# Reading a Minibinder Interface, One Substitution at a Time

The target is an isochorismatase family cysteine hydrolase from Mycoplasma, and the chain used here may be a single domain of it.

Target sequence: MNKRLLIVVDMLNGFAYEGALASNNIKDIIPTIQDIVQNFDNNLFVCDHHYEDDLEMQVYPQHCLANSTQAQIVPQLQPYVKEILYKNTTNAFWDIPVNLWDKYDEFYIVGCCSDICVLQLTLSLKTYLNKLHADKKIFVYKDAIATYDAPQHDAKEFNKFAIELLKNAGVIVKRWEM

The binder is a 64-residue helical minibinder.

Starting binder sequence: MSLAEQFKEILEERGPEAFFAAFRELVEEMRANGYSEELLEIFVEAFKPHFPPEYGPYFEEALR

The two are predicted to dock like this:
Amino acid sequence: MNKRLLIVVDMLNGFAYEGALASNNIKDIIPTIQDIVQNFDNNLFVCDHHYEDDLEMQVYPQHCLANSTQAQIVPQLQPYVKEILYKNTTNAFWDIPVNLWDKYDEFYIVGCCSDICVLQLTLSLKTYLNKLHADKKIFVYKDAIATYDAPQHDAKEFNKFAIELLKNAGVIVKRWEM
Amino acid sequence: MSLAEQFKEILEERGPEAFFAAFRELVEEMRANGYSEELLEIFVEAFKPHFPPEYGPYFEEALR
């Protein structure tokens, strides 16, 4: 049996329930992720963990500050968390120790936002594995990723673009099946 | 070990009284850390299905 890792990106109160970046689109994928996480032996939650002087706060409204409720994993997923890793940028790849990638045969990515943190991590991992000639599979469950709606940012369009970019890079995109 | 797995071990090894004492402490710690009562209710509801339904009243007591 192939050893699988589920990576759950930014499923935090600050993206689902409260704060400047909260979106019902992220809240709406929680039940699907709750089902997925129970079908994996191993998971890693990668979580925004910001301080006020982080450079990224010059681009985004202040969110998910360390020690705030916004920075906490959404309550429906809390019972299932095995490993947590903090990041202060949109790309968790910089924070994940490279020896983690050696421990698993397959990687599964869910969470938010599809076109930002999910896309950046997934493509970074794909190109890293390509560089090492490591023929390991990367999966994304398209019904378990989401992004926000804003002026000049239509969530459906940006979600579609993110999925297209993942497919073009050789990431396996599929629906979660019960 | 996940939190759900840790609490299953407490229940199996030490019984229901030890389990719910530990669970109450967890909920109170989350409350002290700023969790709203709404988010605490959601947390408890996510936890309950891992355990037999006769424990429902004990989970409700942790919210009080």
């Amino acid at each position: 049996m192939n050893k699988r890792l589920l990576i759950v990106v930014d499923m935090l109160n600050g993206f689902a329930y409260e704060g400047a970046l909260a979106s019902n689109n992220i809240k709406d994928i929680i039940p699907t992720i709750q089902d997925i996480v129970q079908n994996f032996d191993n998971n890693l939650f990668v979580c925004d963990h910001h301080y006020e002087d982080d450079l990224e706060m010059q681009v985004y409204p202040q969110h998910c500050l360390a020690n705030s409720t916004q920075a906490q994993i959404v309550p429906q997923l809390q019972p299932y968390v095995k490993e947590i890793l903090y990041k202060n940028t949109t790309n968790a790849f910089w924070d994940i120790p490279v020896n983690l990638w050696d421990k698993y045969d397959e990687f599964y990515i869910v969470g938010c936002c599809s076109d930002i943190c999910v896309l950046q991590l997934t493509l970074s991992l794909k190109t890293y594995l390509n560089k090492l000639h490591a023929d390991k599979k990367i999966f994304v469950y398209k019904d378990a990723i989401a992004t926000y709606d804003a002026p000049q940012h239509d969530a459906k369009e940006f979600n579609k673009f993110a999925i297209e970019l993942l497919k073009n890079a050789g990431v396996i995109v599929k629906r979660w099946e019960m | 070990m996940s939190l759900a797995e840790q609490f299953k071990e407490i229940l199996e090894e030490r019984g229901p009284e030890a389990f719910f004492a530990a669970f109450r402490e967890l909920v109170e710690e989350m409350r002290a850390n700023g969790y709203s009562e709404e988010l605490l209710e959601i947390f408890v509801e996510a936890f309950k299905p891992h355990f037999p339904p006769e424990y429902g009243p004990y989970f409700e007591e942790a919210l009080r």

Every structure and every outcome below is computed, not measured, so any statement about binding is a prediction.

The site on the target is a mix of greasy and polar surface. Tyr17, Pro75, Gln76, Gln78, Pro79 and Tyr80 lie in helices, while Gln72 and Lys82 lie in loops. The binder's third helix lays Leu39, Ile42, Phe43, Ala46, Phe47 and His50 along this surface. Tyr35, in the loop just before that helix, packs on Gln72 and hydrogen-bonds to Gln78. At the other end of the chain, the backbones of Leu3 and Ala4 hydrogen-bond to the backbone of Pro79, Ser2 packs on Tyr80 and Lys82, and Glu5 forms a salt bridge with Lys82.

Each variant is compared with the parent sequence, meaning the best design so far.

## 1. Ile42 to Asp

What Ile42 to Asp does to predicted binding, relative to the parent sequence, is reduce it. Ile42 sits in the binder's third helix, where its side chain packs on the target's Pro75 and Gln76. With Asp there, the model no longer places the residue confidently against the target. A likely reason is that a charged side chain is a poor replacement for a greasy one beside a proline. The parent sequence stays as it was.

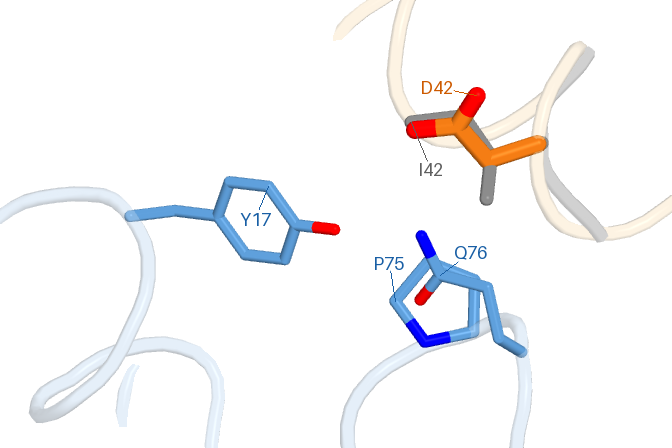
Ile42 to Asp, with the old side chain in gray, the new one in orange and the target's Tyr17, Pro75 and Gln76 in blue. These views use one predicted model apiece and draw its polar contacts as dashes; the text follows the consensus of the predictions, so the two can differ.

## 2. Ala46 to Lys

Computed for Ala46 to Lys: much weaker binding to the target. Ala46 is one turn along the third helix from Ile42, and its small methyl group packs on the target's Gln76. The Lys variant has no reliable placement at the interface. Lysine is long and charged where alanine is tiny and neutral, so the probable problem is bulk, charge or both. Ala46 is kept.

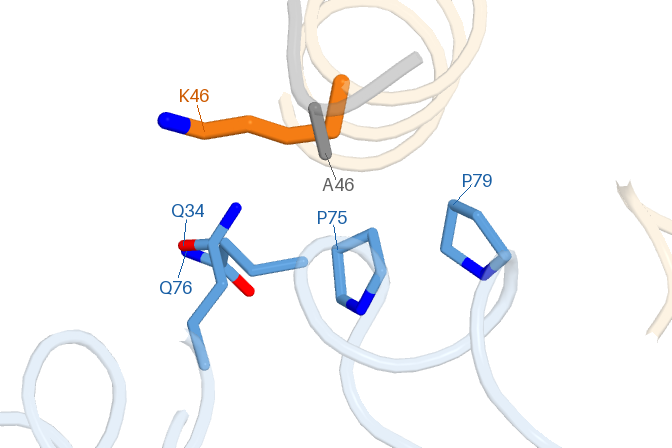
Ala46 to Lys, shown with the target's Gln34, Pro75, Gln76 and Pro79.

## 3. Ser2 to Thr with Leu39 to Thr

If Ser2 to Thr and Leu39 to Thr are introduced together, the predicted verdict for binding is strong impairment. Ser2, in the loop ahead of the first helix, packs on the target's Tyr80 and Lys82. Leu39, near the start of the third helix, packs on Tyr17 and Pro75. Neither threonine is modelled in a dependable position. Swapping leucine for a smaller, more polar residue plausibly costs greasy contact, but this pair alone cannot divide the blame. Neither substitution is carried forward.

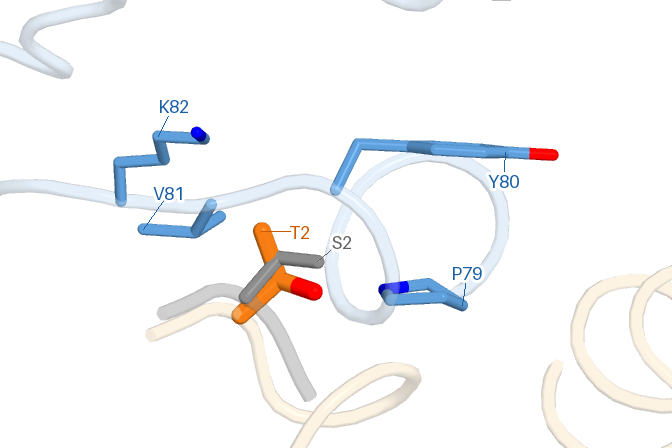
Ser2 to Thr, shown with the target's Pro79, Tyr80, Val81 and Lys82.

## 4. Leu26 to Gln with Glu37 to Gln

The binder bearing Leu26 to Gln and Glu37 to Gln is predicted to stick to the target better than the parent sequence does. Leu26 is in the second helix and Glu37 in the third, and neither has a lasting contact with the target before or after the change. The one recorded difference at the interface is a loss: Phe43 no longer packs on Pro79. The contacts therefore do not explain the gain, and the two substitutions cannot be separated. Both join the parent sequence.

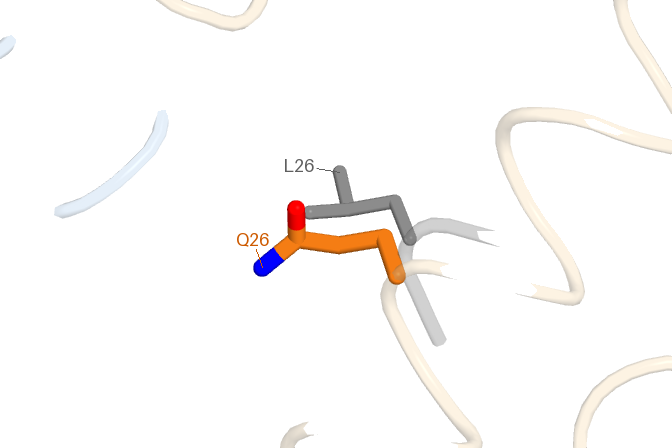
Leu26 to Gln, a position with no target residue close enough to be drawn.

## 5. Tyr35 to Trp

For the modelled complex, Tyr35 to Trp is a strongly affinity-enhancing change. In the loop before the third helix, Tyr35 packs on the target's Thr69 and Gln72 and hydrogen-bonds to Gln78. Trp35 gives up that hydrogen bond and the Thr69 contact, but packs on Gln72, Pro75 and Gln78. The larger aromatic surface probably more than repays the lost polar contact. Trp35 enters the parent sequence, alongside Gln26 and Gln37.

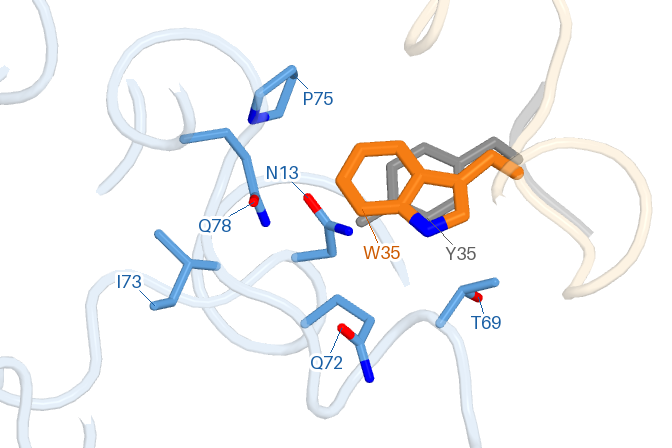
Tyr35 to Trp, shown with the target's Asn13, Thr69, Gln72, Ile73, Pro75 and Gln78.

## 6. Ala46 to Gly

The predicted binding of the Ala46 to Gly variant underperforms the parent sequence. In the current parent, Ala46 packs on both Gln76 and Pro79 of the target. Gly46 loses both and makes only a marginal contact with Tyr80. Glycine has no side chain, so the simplest reading is that the alanine's methyl group was filling useful space. Set beside the Lys variant, this suggests a position that wants something small, but not nothing. Ala46 remains.

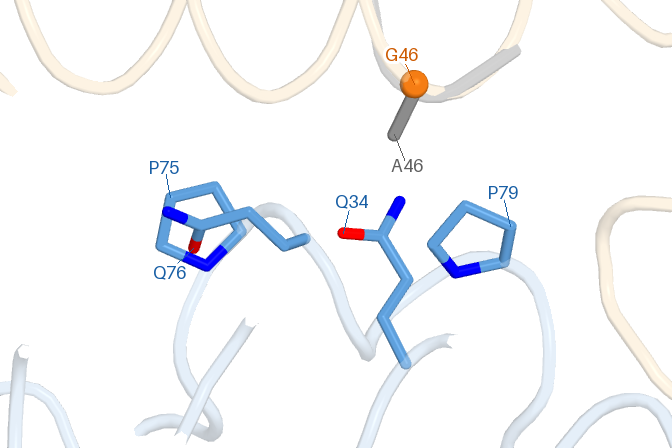
Ala46 to Gly, shown with the target's Gln34, Pro75, Gln76 and Pro79.

## 7. His50 to Leu

What His50 to Leu does to predicted binding, relative to the parent sequence, is improve it. His50 lies toward the far end of the third helix, where it both packs on and hydrogen-bonds to the target's Tyr80. Leu50 cannot make the hydrogen bond, yet it still packs on Tyr80. Greasy contact with the tyrosine ring seems to be worth more here than the polar interaction. Leu50 joins the parent sequence, which now carries Gln26, Trp35, Gln37 and Leu50.

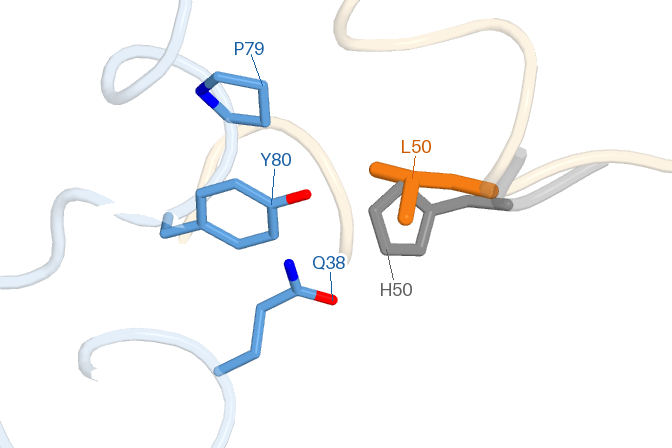
His50 to Leu, shown with the target's Gln38, Pro79 and Tyr80.

## 8. Leu39 to Ser

Computed for Leu39 to Ser: weaker binding to the target. Leu39 packs on the target's Tyr17 and Pro75, whereas Ser39 only grazes Pro75. Neighbors lose ground too: Trp35 no longer packs on Thr69, nor Ile42 on Tyr17. Serine is small and polar, so it probably leaves the greasy patch beside Tyr17 poorly covered. Leu39 stays.

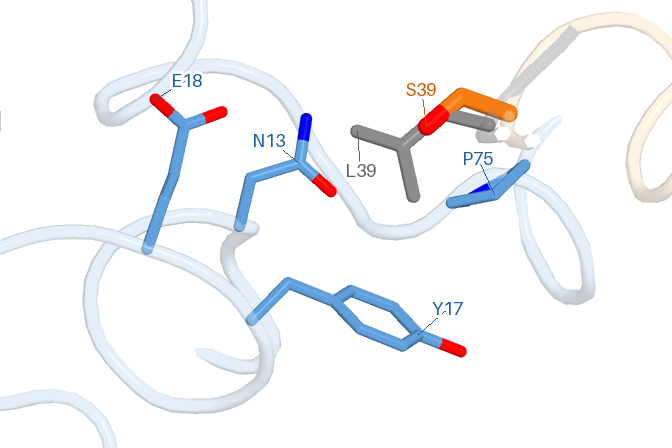
Leu39 to Ser, shown with the target's Asn13, Tyr17, Glu18 and Pro75.

## 9. Phe43 to Tyr

If Phe43 to Tyr is introduced, the predicted verdict for binding is essentially no change. Phe43, in the third helix, packs on the target's Gln78. Tyr43 keeps that contact and adds Pro75. Against this, the backbone hydrogen bond between Leu3 and Pro79 disappears, and Trp35 stops packing on Gln78. Gains and losses may roughly cancel, since the aromatic ring itself is preserved. The parent sequence keeps Phe43.

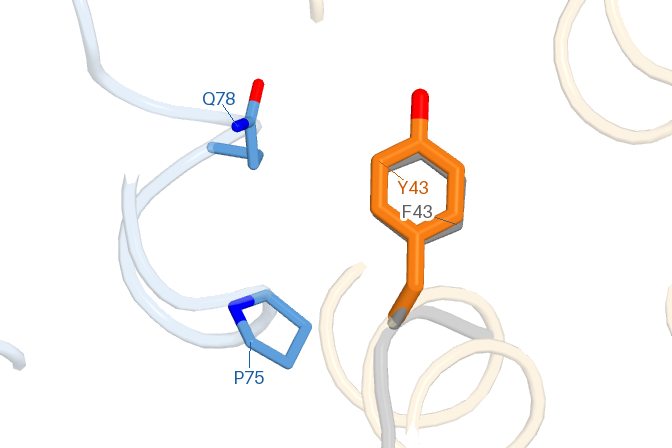
Phe43 to Tyr, shown with the target's Pro75 and Gln78.

## 10. Glu5 to Asp

The binder bearing Glu5 to Asp is predicted to stick to the target about as well as the parent sequence. Glu5, in the first helix, forms a salt bridge with the target's Lys82. Asp5 has the same charge on a shorter side chain, and only a faint contact with Lys82 remains. The prediction hardly responds, which hints that a tight salt bridge contributes little here. Glu5 is retained.

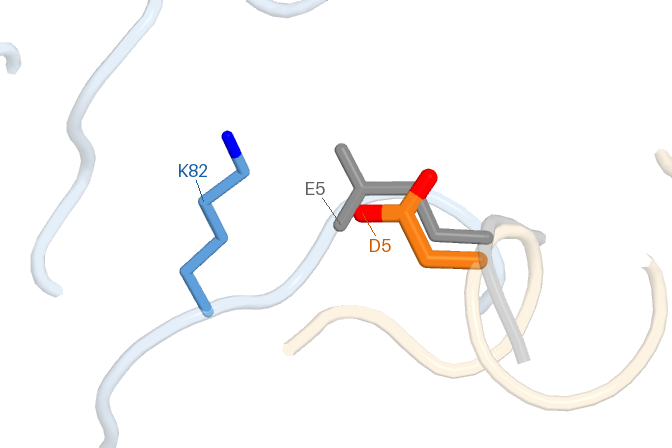
Glu5 to Asp, shown with the target's Lys82.

## 11. Leu39 to Val

For the modelled complex, Leu39 to Val is a strongly affinity-reducing change. Val39 is still greasy and still packs on the target's Pro75, but it no longer reaches Tyr17. As with Ser39, Trp35 loses Thr69 and Ile42 loses Tyr17. Valine's shorter side chain offers a sensible reason for the missing contact. The contacts do not show why valine is predicted to fare worse than serine did. Leu39 stays in the parent sequence.

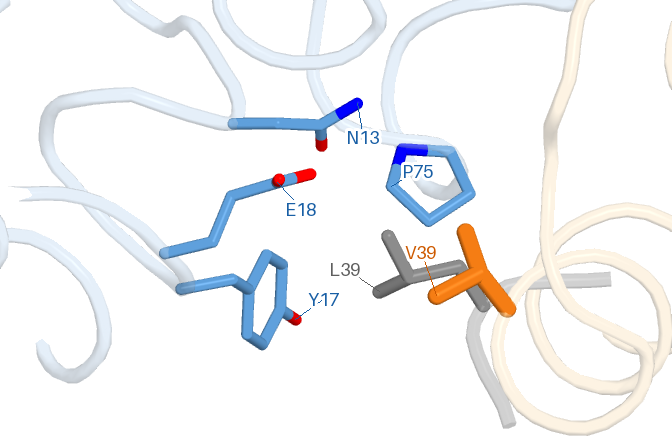
Leu39 to Val, shown with the target's Asn13, Tyr17, Glu18 and Pro75.

## 12. Leu39 to Thr

The predicted binding of the Leu39 to Thr variant underperforms the parent sequence by a wide margin. Thr39 loses Tyr17 and has only a slight contact with Pro75, and the same two neighboring contacts vanish: Trp35 with Thr69, and Ile42 with Tyr17. Threonine is both smaller and more polar than leucine, which fits the loss. Tested here without a partner, the substitution is damaging by itself, so it may account for much of the earlier result with Ser2 to Thr. Leu39 holds its place.

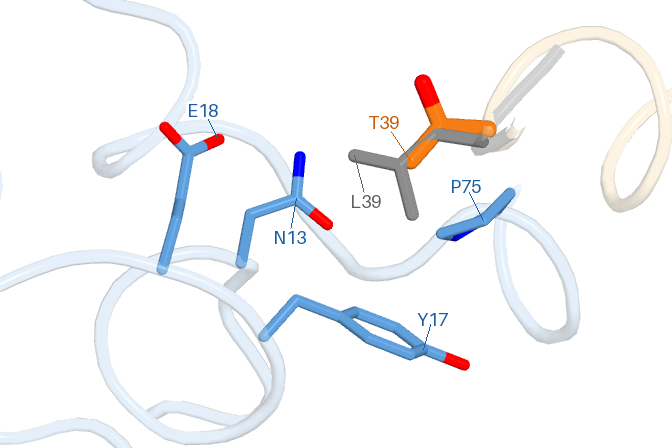
Leu39 to Thr, shown with the target's Asn13, Tyr17, Glu18 and Pro75.

## 13. Leu3 to Tyr

What Leu3 to Tyr does to predicted binding, relative to the parent sequence, is reduce it. Leu3 opens the first helix, and its backbone hydrogen-bonds to the backbone of the target's Pro79. Tyr3 loses that bond and has only light contact with Gln78, Pro79 and Val81. Trp35 also stops packing on Gln78, and Ile42 on Tyr17. The bulkier side chain may be hard to fit where the two backbones run so close. Leu3 is kept.

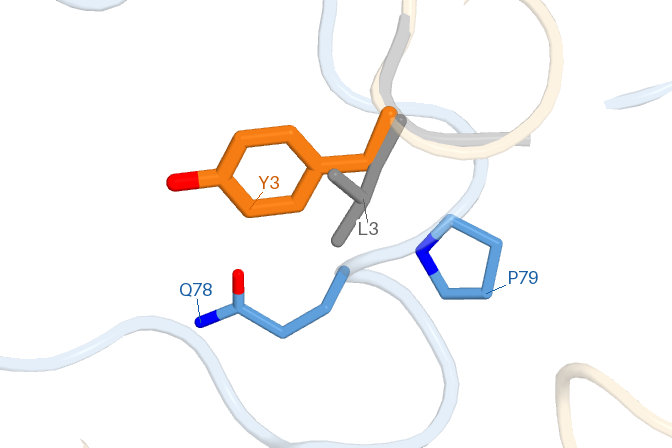
Leu3 to Tyr, shown with the target's Gln78 and Pro79.

## 14. Gly34 to Gln with Phe47 to Tyr

Computed for Gly34 to Gln with Phe47 to Tyr: weaker binding to the target. Position 34, in the loop before the third helix, makes only a slight contact with the target's Thr69 in either form. Position 47, in the third helix, packs on Pro79 as Phe and as Tyr alike. Elsewhere, Phe43 gains Pro75, while Leu3 loses its backbone hydrogen bond to Pro79 and Trp35 its packing on Gln78. Those losses may matter, but which substitution causes them is unknown. Neither is adopted.

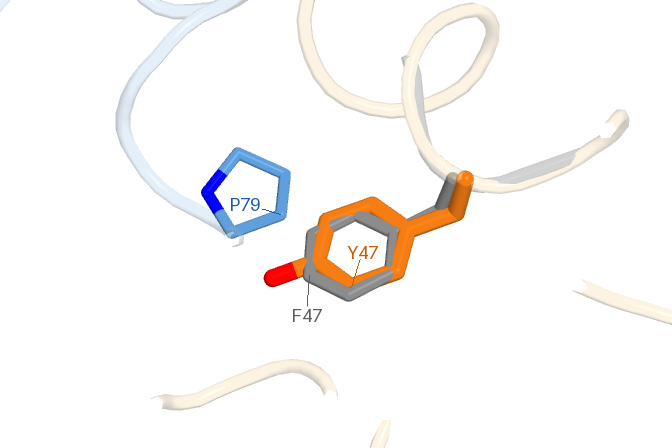
Phe47 to Tyr, shown with the target's Pro79.

## 15. Ser2 to Met with Phe43 to His

If Ser2 to Met and Phe43 to His are introduced together, the predicted verdict for binding is strong impairment. In the parent, the side chain of Ser2 hydrogen-bonds to the backbone of the target's Pro79, and the residue packs on Tyr80. Met2 keeps no stable contact, and methionine could not replace that hydrogen bond. His43 still packs on Gln78. Met1 gains Gln78 and Leu3 gains Val81, but Leu3 loses its backbone bond to Pro79, and Trp35 its packing on Gln78. The two effects cannot be told apart, and both substitutions are dropped.

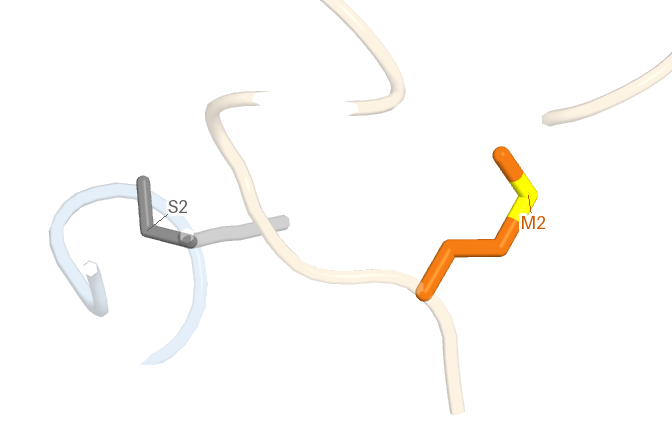
Ser2 to Met, with the old binder laid onto the new pose and no target residue close enough to be drawn.

## 16. Asn33 to Asp

The binder bearing Asn33 to Asp is predicted to stick to the target about as well as the parent sequence. Asn33 sits in the second helix at the rim of the interface, with a slight contact to the target's Thr69. Asp33 has the same slight contact. The side chains are similar in size, and the added negative charge seems to meet nothing that cares. Asn33 stays.

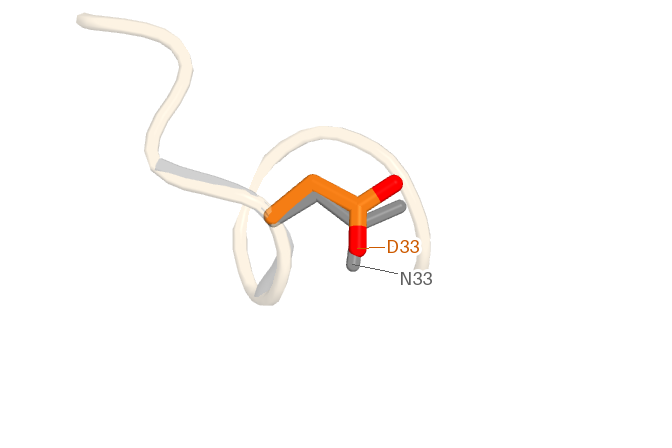
Asn33 to Asp, a position with no target residue close enough to be drawn.

## 17. Ala4 to His with Leu39 to Phe

For the modelled complex, Ala4 to His with Leu39 to Phe is a strongly affinity-reducing change. Phe39 keeps Tyr17 and Pro75 and adds Asn13 and Thr69. His4 packs on Gln78 and Pro79, but its backbone now hydrogen-bonds to Gln78 instead of Pro79. The whole pose shifts: Met30 picks up Thr69 and Trp35 picks up Asn13 and Glu18, while Ser2 loses Pro79 and Tyr80, and Leu3 its backbone bond. Both new side chains are larger, so crowding is a fair guess, though not one that can be pinned on either. The parent sequence is unchanged.

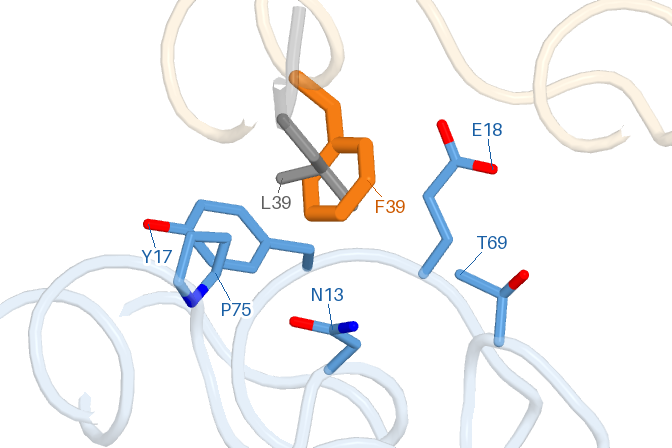
Leu39 to Phe, shown with the target's Asn13, Tyr17, Glu18, Thr69 and Pro75.

## 18. Trp35 to Tyr with Leu39 to Glu

The predicted binding of the Trp35 to Tyr and Leu39 to Glu variant underperforms the parent sequence by a wide margin. Tyr35 packs on the target's Gln72 and hydrogen-bonds to Gln78 and to the backbone of Ile73, but loses Thr69 and Pro75. Glu39 hydrogen-bonds to Asn13 and packs on Pro75, yet loses Tyr17 and sits near Glu18. Leu3 and Phe43 gain Pro79, while Ile42 loses Tyr17. Two like charges close together are probably unfavorable, though the shares of the two substitutions stay mixed. Trp35 and Leu39 both remain.

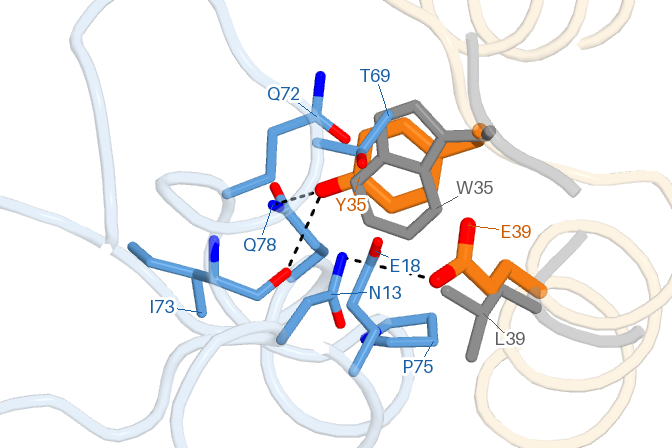
Trp35 to Tyr with Leu39 to Glu, shown with the target's Asn13, Glu18, Thr69, Gln72, Ile73, Pro75 and Gln78.

## The best design

The best design overall is the parent sequence reached with His50 to Leu. It differs from the start by Leu26 to Gln, Tyr35 to Trp, Glu37 to Gln and His50 to Leu, and its predicted binding is far better than that of the starting design.

Final binder sequence: MSLAEQFKEILEERGPEAFFAAFREQVEEMRANGWSQELLEIFVEAFKPLFPPEYGPYFEEALR

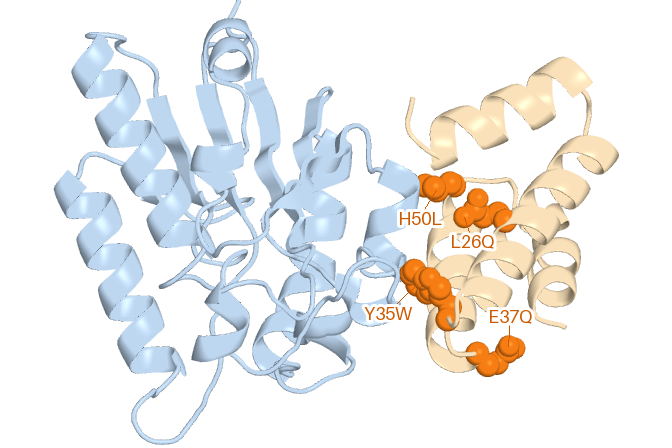
The whole final complex, with the target in pale blue, the binder in pale orange and the side chains that differ from the start as orange spheres.

## What this target wants from a binder

The predictions favor a greasy third helix laid against Tyr17, Pro75, Pro79 and Tyr80 of the target. Position 39 is the most demanding. It wants leucine: serine, valine and threonine each lose Tyr17 and are predicted to bind less well, and phenylalanine and glutamate also do badly, though only in company with other changes. Position 42 favors a greasy residue such as isoleucine over a charged one. Position 46 favors alanine, as glycine gives too little and lysine is too long, charged or both. Position 50 favors leucine over histidine, against Tyr80.

At position 35, a broad aromatic pays off, with tryptophan predicted to be much better than tyrosine over Gln72, Pro75 and Gln78. Position 43 accepts phenylalanine or tyrosine. Histidine there is unresolved, as is tyrosine at position 47, because each was tried only with a partner.

At the start of the chain, the backbone bonds to Pro79 look worth protecting. Leucine at position 3 is favored over tyrosine, while serine at position 2 and alanine at position 4 are sensible defaults whose replacements were never tested alone. An acid at position 5 can be long or short with little predicted effect, and position 33 is similarly relaxed.

The main things to avoid are charge or lost bulk in the greasy patch, and large side chains where the fit is close. A hydrogen bond is no guarantee of a gain: two of the predicted improvements gave one up. The glutamines at 26 and 37 are a reminder of the limits, since they helped as a pair for reasons the contacts do not reveal.